Client: The target is muconolactone D-isomerase from Actinomycetes, with this sequence: MEFLTTLTTNVPHGTPESTVDSTKDREAIRAAELAQMGHLLRLWRPPTEPGEWRTVGLWSADTEADLKEILASLPLHVWMTVEITPLNPHPNDPVPAKACPSAGHPRLDPASTSSE

The starting design is a 78-residue minibinder: NPLRSAAELRRLIREQLASDDFDFEFTMELVRALVERDDSDAALREMAKGAKKETARIAYLNLVEFFVDARDARRRRQ

In silico complex, binder last:
Amino acid sequence: MEFLTTLTTNVPHGTPESTVDSTKDREAIRAAELAQMGHLLRLWRPPTEPGEWRTVGLWSADTEADLKEILASLPLHVWMTVEITPLNPHPNDPVPAKACPSAGHPRLDPASTSSE
Amino acid sequence: NPLRSAAELRRLIREQLASDDFDFEFTMELVRALVERDDSDAALREMAKGAKKETARIAYLNLVEFFVDARDARRRRQ
Repeated sequence: MEFLTTLTTNVPHGTPESTVDSTKDREAIRAAELAQMGHLLRLWRPPTEPGEWRTVGLWSADTEADLKEILASLPLHVWMTVEITPLNPHPNDPVPAKACPSAGHPRLDPASTSSE
Repeated sequence: NPLRSAAELRRLIREQLASDDFDFEFTMELVRALVERDDSDAALREMAKGAKKETARIAYLNLVEFFVDARDARRRRQ
């Protein structure tokens, strides 16, 4: 099942810049692991006000409870407020159903995992 | 909870780590309380070995690092 997330990060006042930077580095490593496992599909930066730290993500997990555990494994999660929207298939989705592996269409996937 | 002993905090953390239903918010409160006790940081990290799920193990270690760093930052300001 797929889920859309809005992850809003609020770092506590007084947190050392070095702690924030090291946590971001560990976040990038964990995000890459979750992408390799097939859980993290996409990340975007939505338009935000100055000082806001927000990320929109597309995720795959068996249940919302499983997704919450996966999200809790992100180093930044202790600073996050998480909104989760479960997604069902839409009949007008332009992405074709995966019915046959022999005729794989080239997906225009941005392989950009470095954007966050 | 101000009334829980360090031994009770460790027992509850071990139960959470061994569970199929890891409760992040509850475990966060337990780790917050235990880091302020006389427990060693190495012992806190060692408890992660009892985790049933890898996602719970990683989430727990993130909590430990967060509260250990917060404690050390407070002590540097004293």

How does it sit on the target?

Consultant: All structures and binding changes here are computed predictions, not experimental observations. The binder leans mainly on helix 4. Its Thr55 rests against target Glu69 and Ile70, Ile58 against Ser73, Ala59 against Ala72, and Phe66 against Val78 and Trp79, while Asn62 hydrogen-bonds to the backbone of target Ser73. From helix 2, binder Phe24 meets target Ala72 and His77, and the binder's loop residue Lys53 forms a salt bridge with target Glu69.

Each step mutates the binder and is compared with the reference, the best design so far.

Client: What does Ala70Ile, in helix 4, do?

Consultant: It is predicted to improve binding greatly and becomes the reference. Alanine has no lasting target contact, and isoleucine only grazes target Thr19. Elsewhere, binder Phe24 gains target Val78, Phe66 gains Thr19, and Asn62 adds a hydrogen bond to Arg26. The larger hydrophobic side chain may help seat the whole helix.

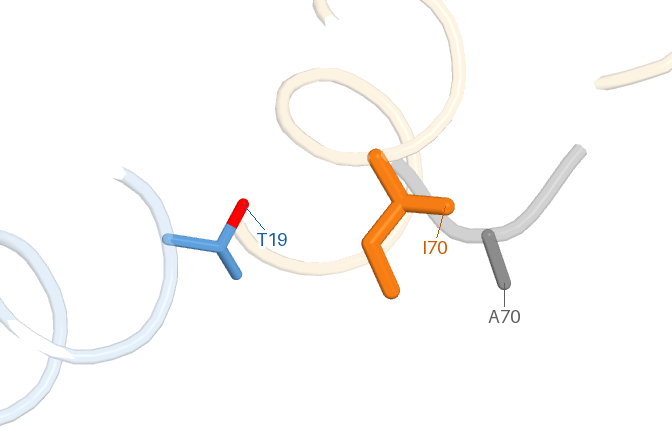
Ala70Ile beside target Thr19, with the old side chain gray, the new one orange and the target blue. Dashes in these pictures mark polar contacts in a single prediction; some don't hold up in repeat predictions, and the text doesn't count them.

Client: And Met47Leu, in helix 3?

Consultant: It ranks far lower and is dropped. Met47 makes no steady contact with the target, and the variant cannot be placed reliably, so the contacts offer no explanation.

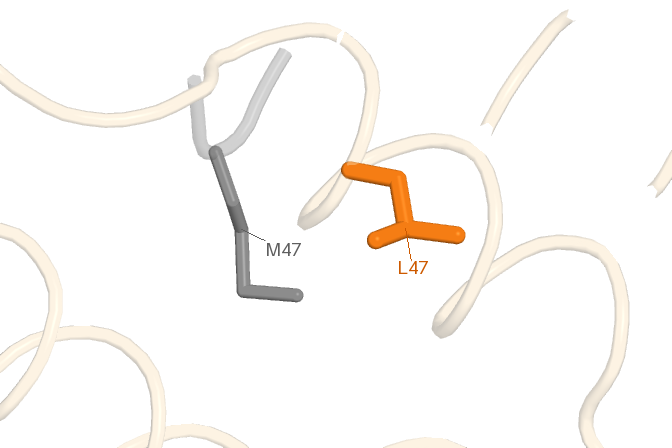
Met47Leu laid onto the reference pose, with no target residue close enough to draw.

Client: What about Glu25Lys, in helix 2?

Consultant: Predicted binding is stronger, and the mutation is kept. Neither side chain engages the target consistently, and binder Asn62 even loses its hydrogen bond to target Arg26. Reversing the charge might improve longer-range electrostatics, but the contacts don't account for the gain.

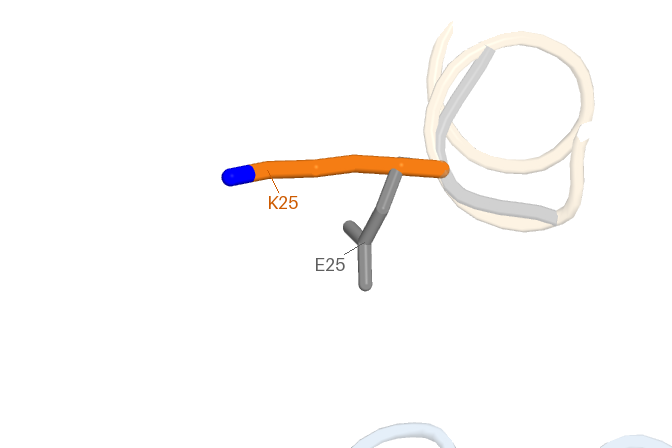
Glu25Lys, with no target residue near enough to show.

Client: How does Ala42Glu fare in helix 3?

Consultant: It ranks about level, so Ala42 stays. Neither residue holds a target contact, which fits an indifference to the added charge.

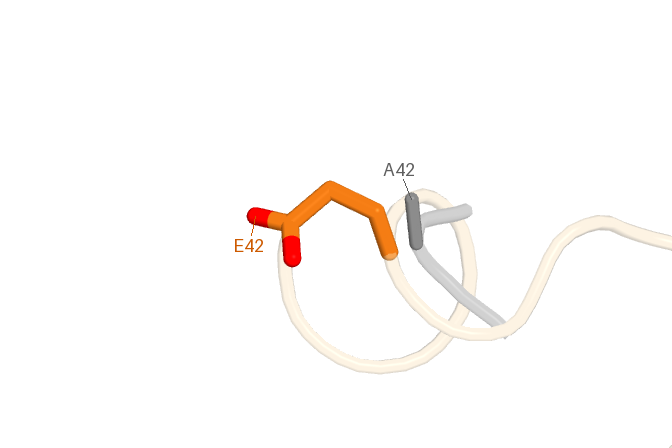
Ala42Glu, with no target residue within drawing range.

Client: Back in helix 4, what about Phe66Met?

Consultant: This is predicted to stabilize the complex and is carried forward. Methionine keeps the packing against target Val78 and Trp79 but gives up Thr19, while binder Met28 now reaches Val78. A flexible hydrophobic chain may fit this patch more easily than a rigid ring.

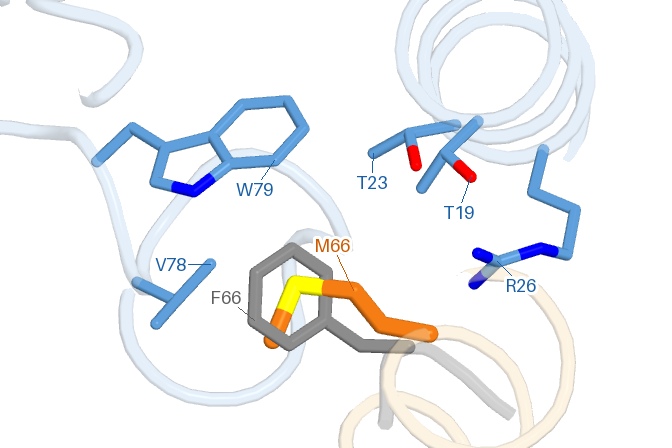
Phe66Met among target Thr19, Thr23, Arg26, Val78 and Trp79.

Client: Does Asp69Glu, a turn along that helix, matter?

Consultant: Predicted binding is essentially unchanged, and Asp69 remains. Both acids hydrogen-bond to target Ser22. The longer glutamate loses the packing against target Thr19, at no evident cost.

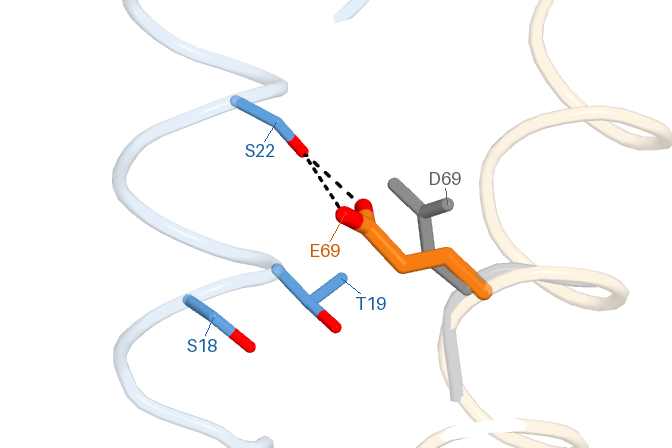
Asp69Glu near target Ser18, Thr19 and Ser22.

Client: And Thr55Met, near the start of helix 4?

Consultant: It ranks about the same and is not adopted. Like threonine, methionine lies against target Glu69 and Ile70, and binder Met66 picks up target Thr23. There appears to be room for a longer neutral chain, but no reward for it.

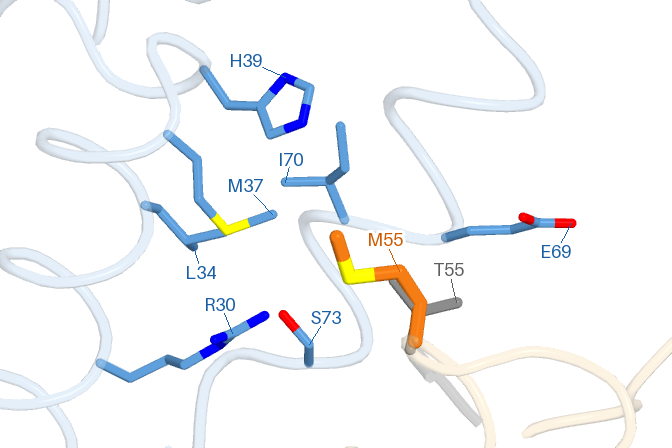
Thr55Met with target residues including Arg30, Glu69, Ile70 and Ser73.

Client: What if helix 4 takes Thr55Tyr and Asn62Trp together?

Consultant: That design is expected to be a far weaker binder and is discarded. It has no dependable pose. In the reference, Thr55 sits against target Glu69 and Ile70, while Asn62 bonds to the target's Ser73 backbone and touches Pro75. Bulky rings may crowd these sites, though neither mutation can be blamed separately.

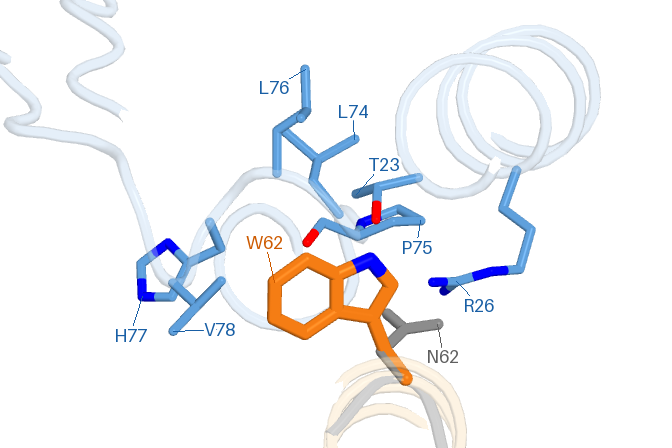
Asn62Trp laid onto the reference pose, near target Arg26, Leu74, Pro75 and His77.

Client: What about Met47Leu in helix 3 combined with Met66Ile in helix 4?

Consultant: The pair is predicted to improve binding, and both enter the reference. Position 47 still has no steady target contact, and Ile66 retains target Val78 and Trp79. Binder Thr55 gains target Ser73, while binder Ile70 loosens against Thr19. Branched isoleucine may suit the hydrophobic patch, but it is not tested alone. Met47Leu ranks far lower by itself in an earlier reference, so its effect seems to depend on the surrounding sequence.

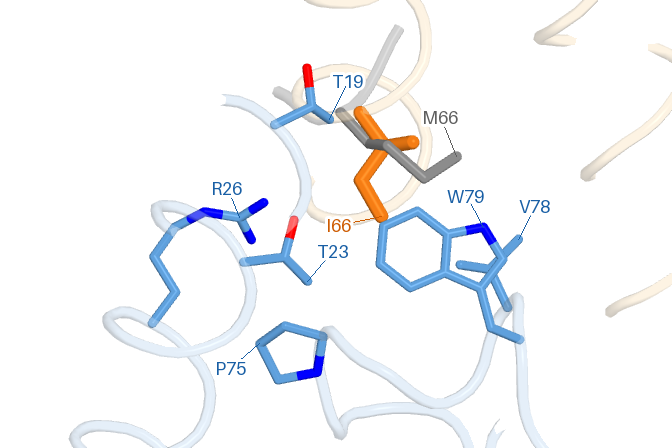
Met66Ile among target Thr19, Thr23, Arg26, Pro75, Val78 and Trp79.

Client: How do Ile66Asn and Ile70Ala do together, both in helix 4?

Consultant: They are predicted to destabilize the complex, so both isoleucines stay. Asn66 merely brushes target Val78 and Trp79, Ala70 loses the light touches on target Thr15, Pro16 and Thr19, and binder Thr55 leaves target Ser73. Reduced hydrophobic coverage is a plausible cause, though this step doesn't separate the two mutations.

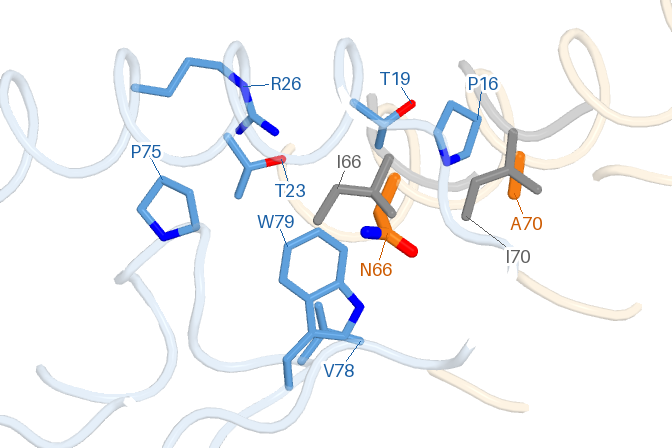
Ile66Asn and Ile70Ala with target residues including Pro16, Thr19, Val78 and Trp79.

Client: And Ala43Gln in helix 3, with Asp69Glu in helix 4?

Consultant: The ranking hardly moves, and neither is kept. Position 43 has no regular target contact either way. Binder Glu69 preserves the packing against target Thr19 and adds a hydrogen bond to Ser22. Such a bond may be worth little when water competes for the same partners.

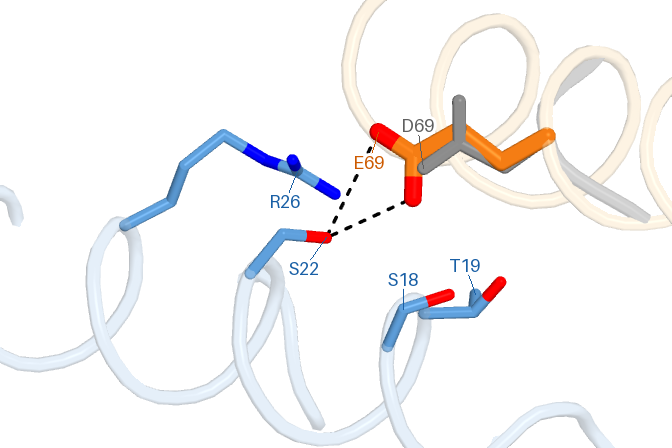
Asp69Glu beside target Ser18, Thr19, Ser22 and Arg26.

Client: What happens with Asn62Gly, midway along helix 4?

Consultant: Predicted binding is much weaker, so Asn62 is retained. In this reference it hydrogen-bonds to target Arg26 and the Ser73 backbone, and rests against Pro75. Glycine keeps only a faint contact with Arg26, and binder Thr55 loses target Ser73. The amide probably acts as a polar anchor, and glycine may also loosen the helix.

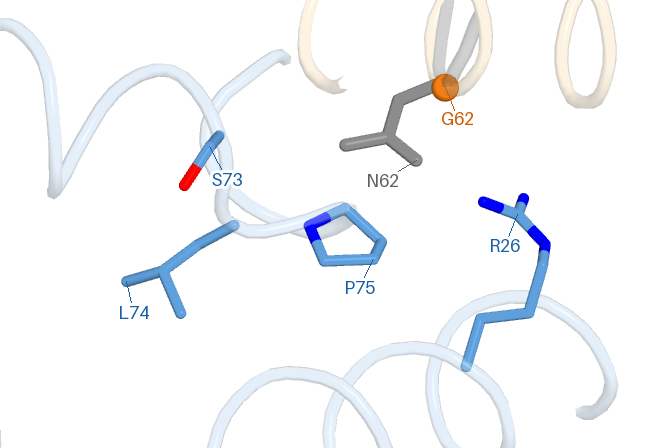
Asn62Gly facing target Arg26, Ser73, Leu74 and Pro75.

Client: What about Thr55Lys, in the same helix?

Consultant: It is predicted to impair binding severely and is rejected. Threonine fits against target Glu69, Ile70 and Ser73, whereas the lysine variant has no trustworthy placement. Since methionine is tolerated here, charge is a likelier problem than length, even with a target glutamate nearby. Partly burying a charged group can cost more than a salt bridge returns.

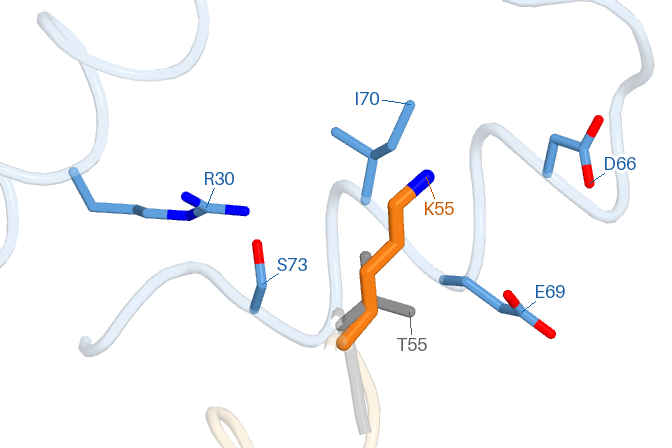
Thr55Lys with target Arg30, Asp66, Glu69, Ile70 and Ser73.

Client: Over in helix 2, how does Phe24Val fare?

Consultant: It ranks lower, and Phe24 stays. The ring lies against target His77 and Val78, while valine only skims Ala72 and His77. Binder Thr55 also loses target Ser73. At the other end, binder Asp69 gains a hydrogen bond to target Thr19, and binder Ile70 settles against Pro16 and Thr19, but these gains apparently cannot replace the ring's broad surface.

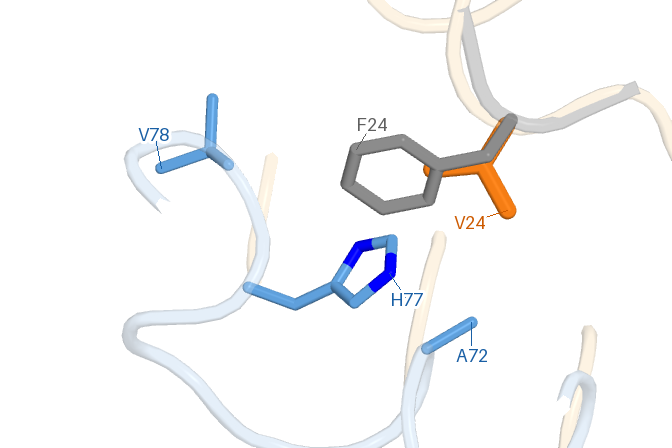
Phe24Val beside target Ala72, His77 and Val78.

Client: And Glu65Lys, in helix 4?

Consultant: Predicted binding stays about level, leaving the reference as it is. Glutamate scarcely reaches target Arg26, whereas lysine packs against it despite their like charges. Meanwhile, binder Ile66 loses target Val78 and binder Asp69 loses Thr19, so the changes may offset each other.

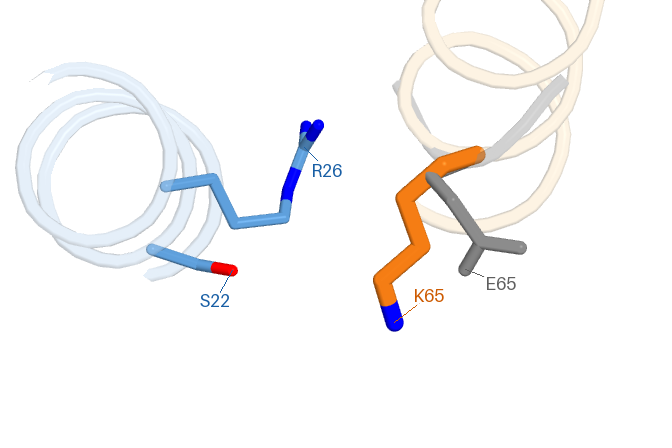
Glu65Lys near target Ser22 and Arg26.

Client: What does Leu63Lys do, also in helix 4?

Consultant: It is predicted to destabilize the complex greatly and is not kept. Leucine covers target Val78, but lysine makes only glancing contact with Ala72 and His77. Binder Phe24 trades target Val78 for Ala72, Thr55 loses Ser73, and Ile66 loses Trp79. A charge beside this hydrophobic patch seems to disturb packing across the interface.

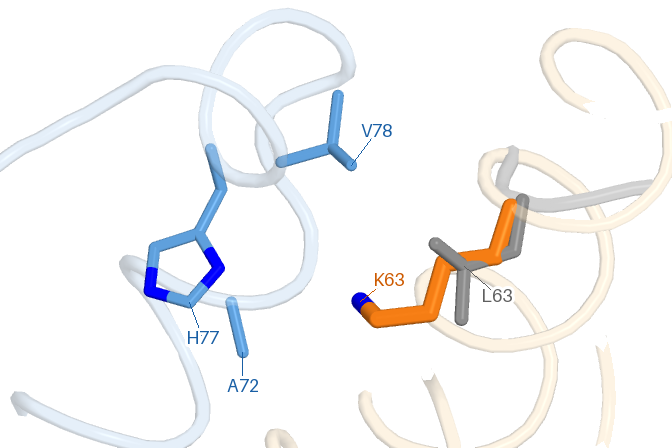
Leu63Lys with target Ala72, His77 and Val78.

Client: How about Glu65Gln, in that helix?

Consultant: It is expected to be a comparable binder, and Glu65 stays. The neutral amide turns a marginal contact with target Arg26 into packing, while binder Ile66 loses target Val78. The negative charge here appears dispensable.

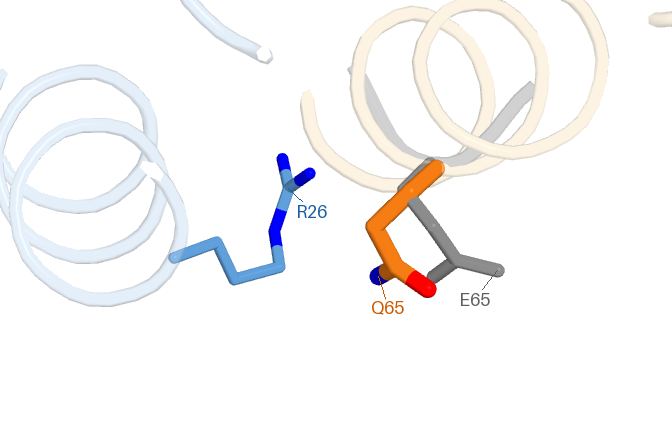
Glu65Gln beside target Arg26.

Client: And Leu63Phe, nearby?

Consultant: This is predicted to impair binding, so leucine remains. Phenylalanine gives up target Val78 and finds no steady replacement. Binder Ala59 loses target Ala72, although Phe24 gains it. Being hydrophobic is apparently not enough here, and leucine's shape probably matters too.

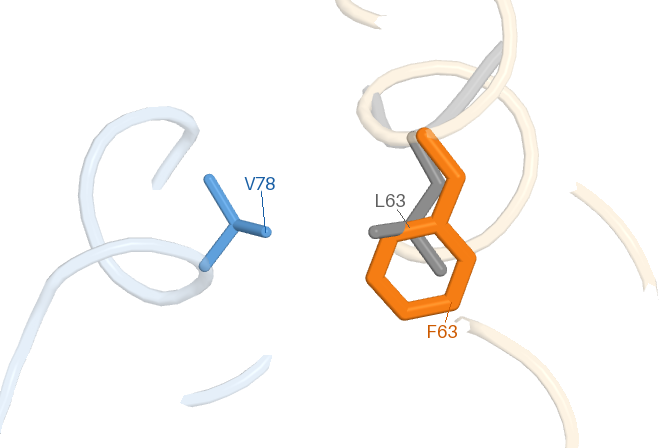
Leu63Phe next to target Val78.

Client: What about Glu65Asp, in the same helix?

Consultant: It ranks about even with the reference and is not adopted. Where glutamate hardly meets target Arg26, aspartate packs against it and forms a salt bridge. With lysine and glutamine also making little difference, closer contact from this position seems to bring no net benefit.

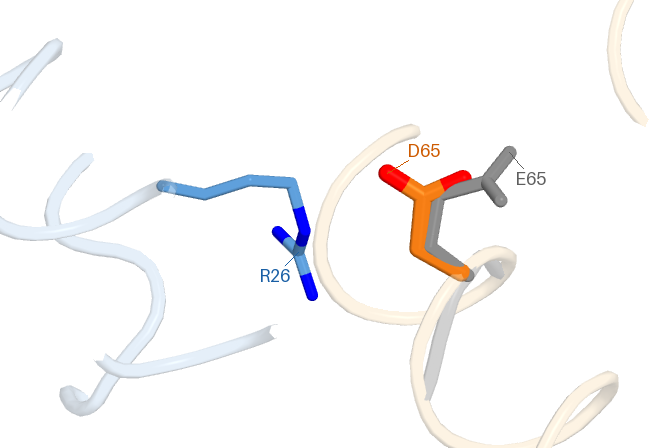
Glu65Asp alongside target Arg26.

Client: Which design comes out best overall?

Consultant: The reference established by Met47Leu with Met66Ile: NPLRSAAELRRLIREQLASDDFDFKFTMELVRALVERDDSDAALRELAKGAKKETARIAYLNLVEIFVDIRDARRRRQ

Relative to the start, it carries Glu25Lys, Met47Leu, Phe66Ile and Ala70Ile. It is expected to be a far stronger binder, and its interface is predicted with confidence.

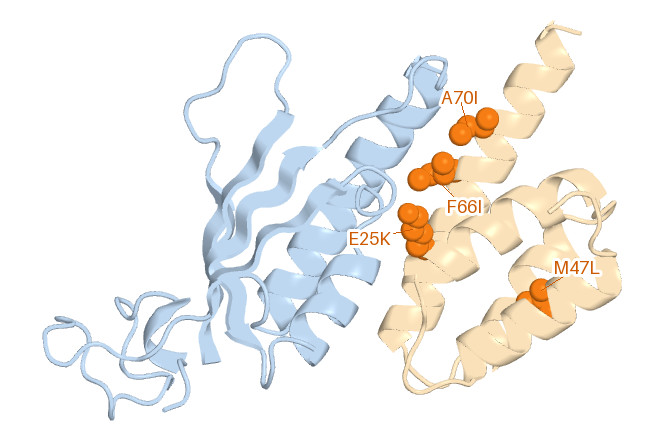
The whole final complex, with the target pale blue, the binder pale orange and side chains that differ from the start as orange spheres.

Client: So what does this target want from a binder?

Consultant: The predictions favor well-fitted hydrophobic side chains around target His77, Val78 and Trp79. On the binder, that means phenylalanine over valine at 24, leucine at 63, and an aliphatic residue such as isoleucine or methionine at 66, with Met28 alongside. They also favor isoleucine over alanine at binder position 70, although its own contacts are light.

In the middle, they favor binder Asn62, whose amide links target Arg26 and the Ser73 backbone. Binder position 55 suits a neutral residue, threonine or methionine, against target Glu69 and Ile70. Binder Lys53, Ile58, Ala59 and Ala73 also contact the target, but no step tests them.

The predictions argue against lysine at binder positions 55 or 63, phenylalanine at 63 and glycine at 62. They also disfavor large rings at 55 and 62 together, and a polar 66 paired with a small 70. Extra polar contacts from 65 or 69 earn little, while mutations without steady target contacts, at 25 and 47, can still shift predicted binding and are best judged in the full sequence.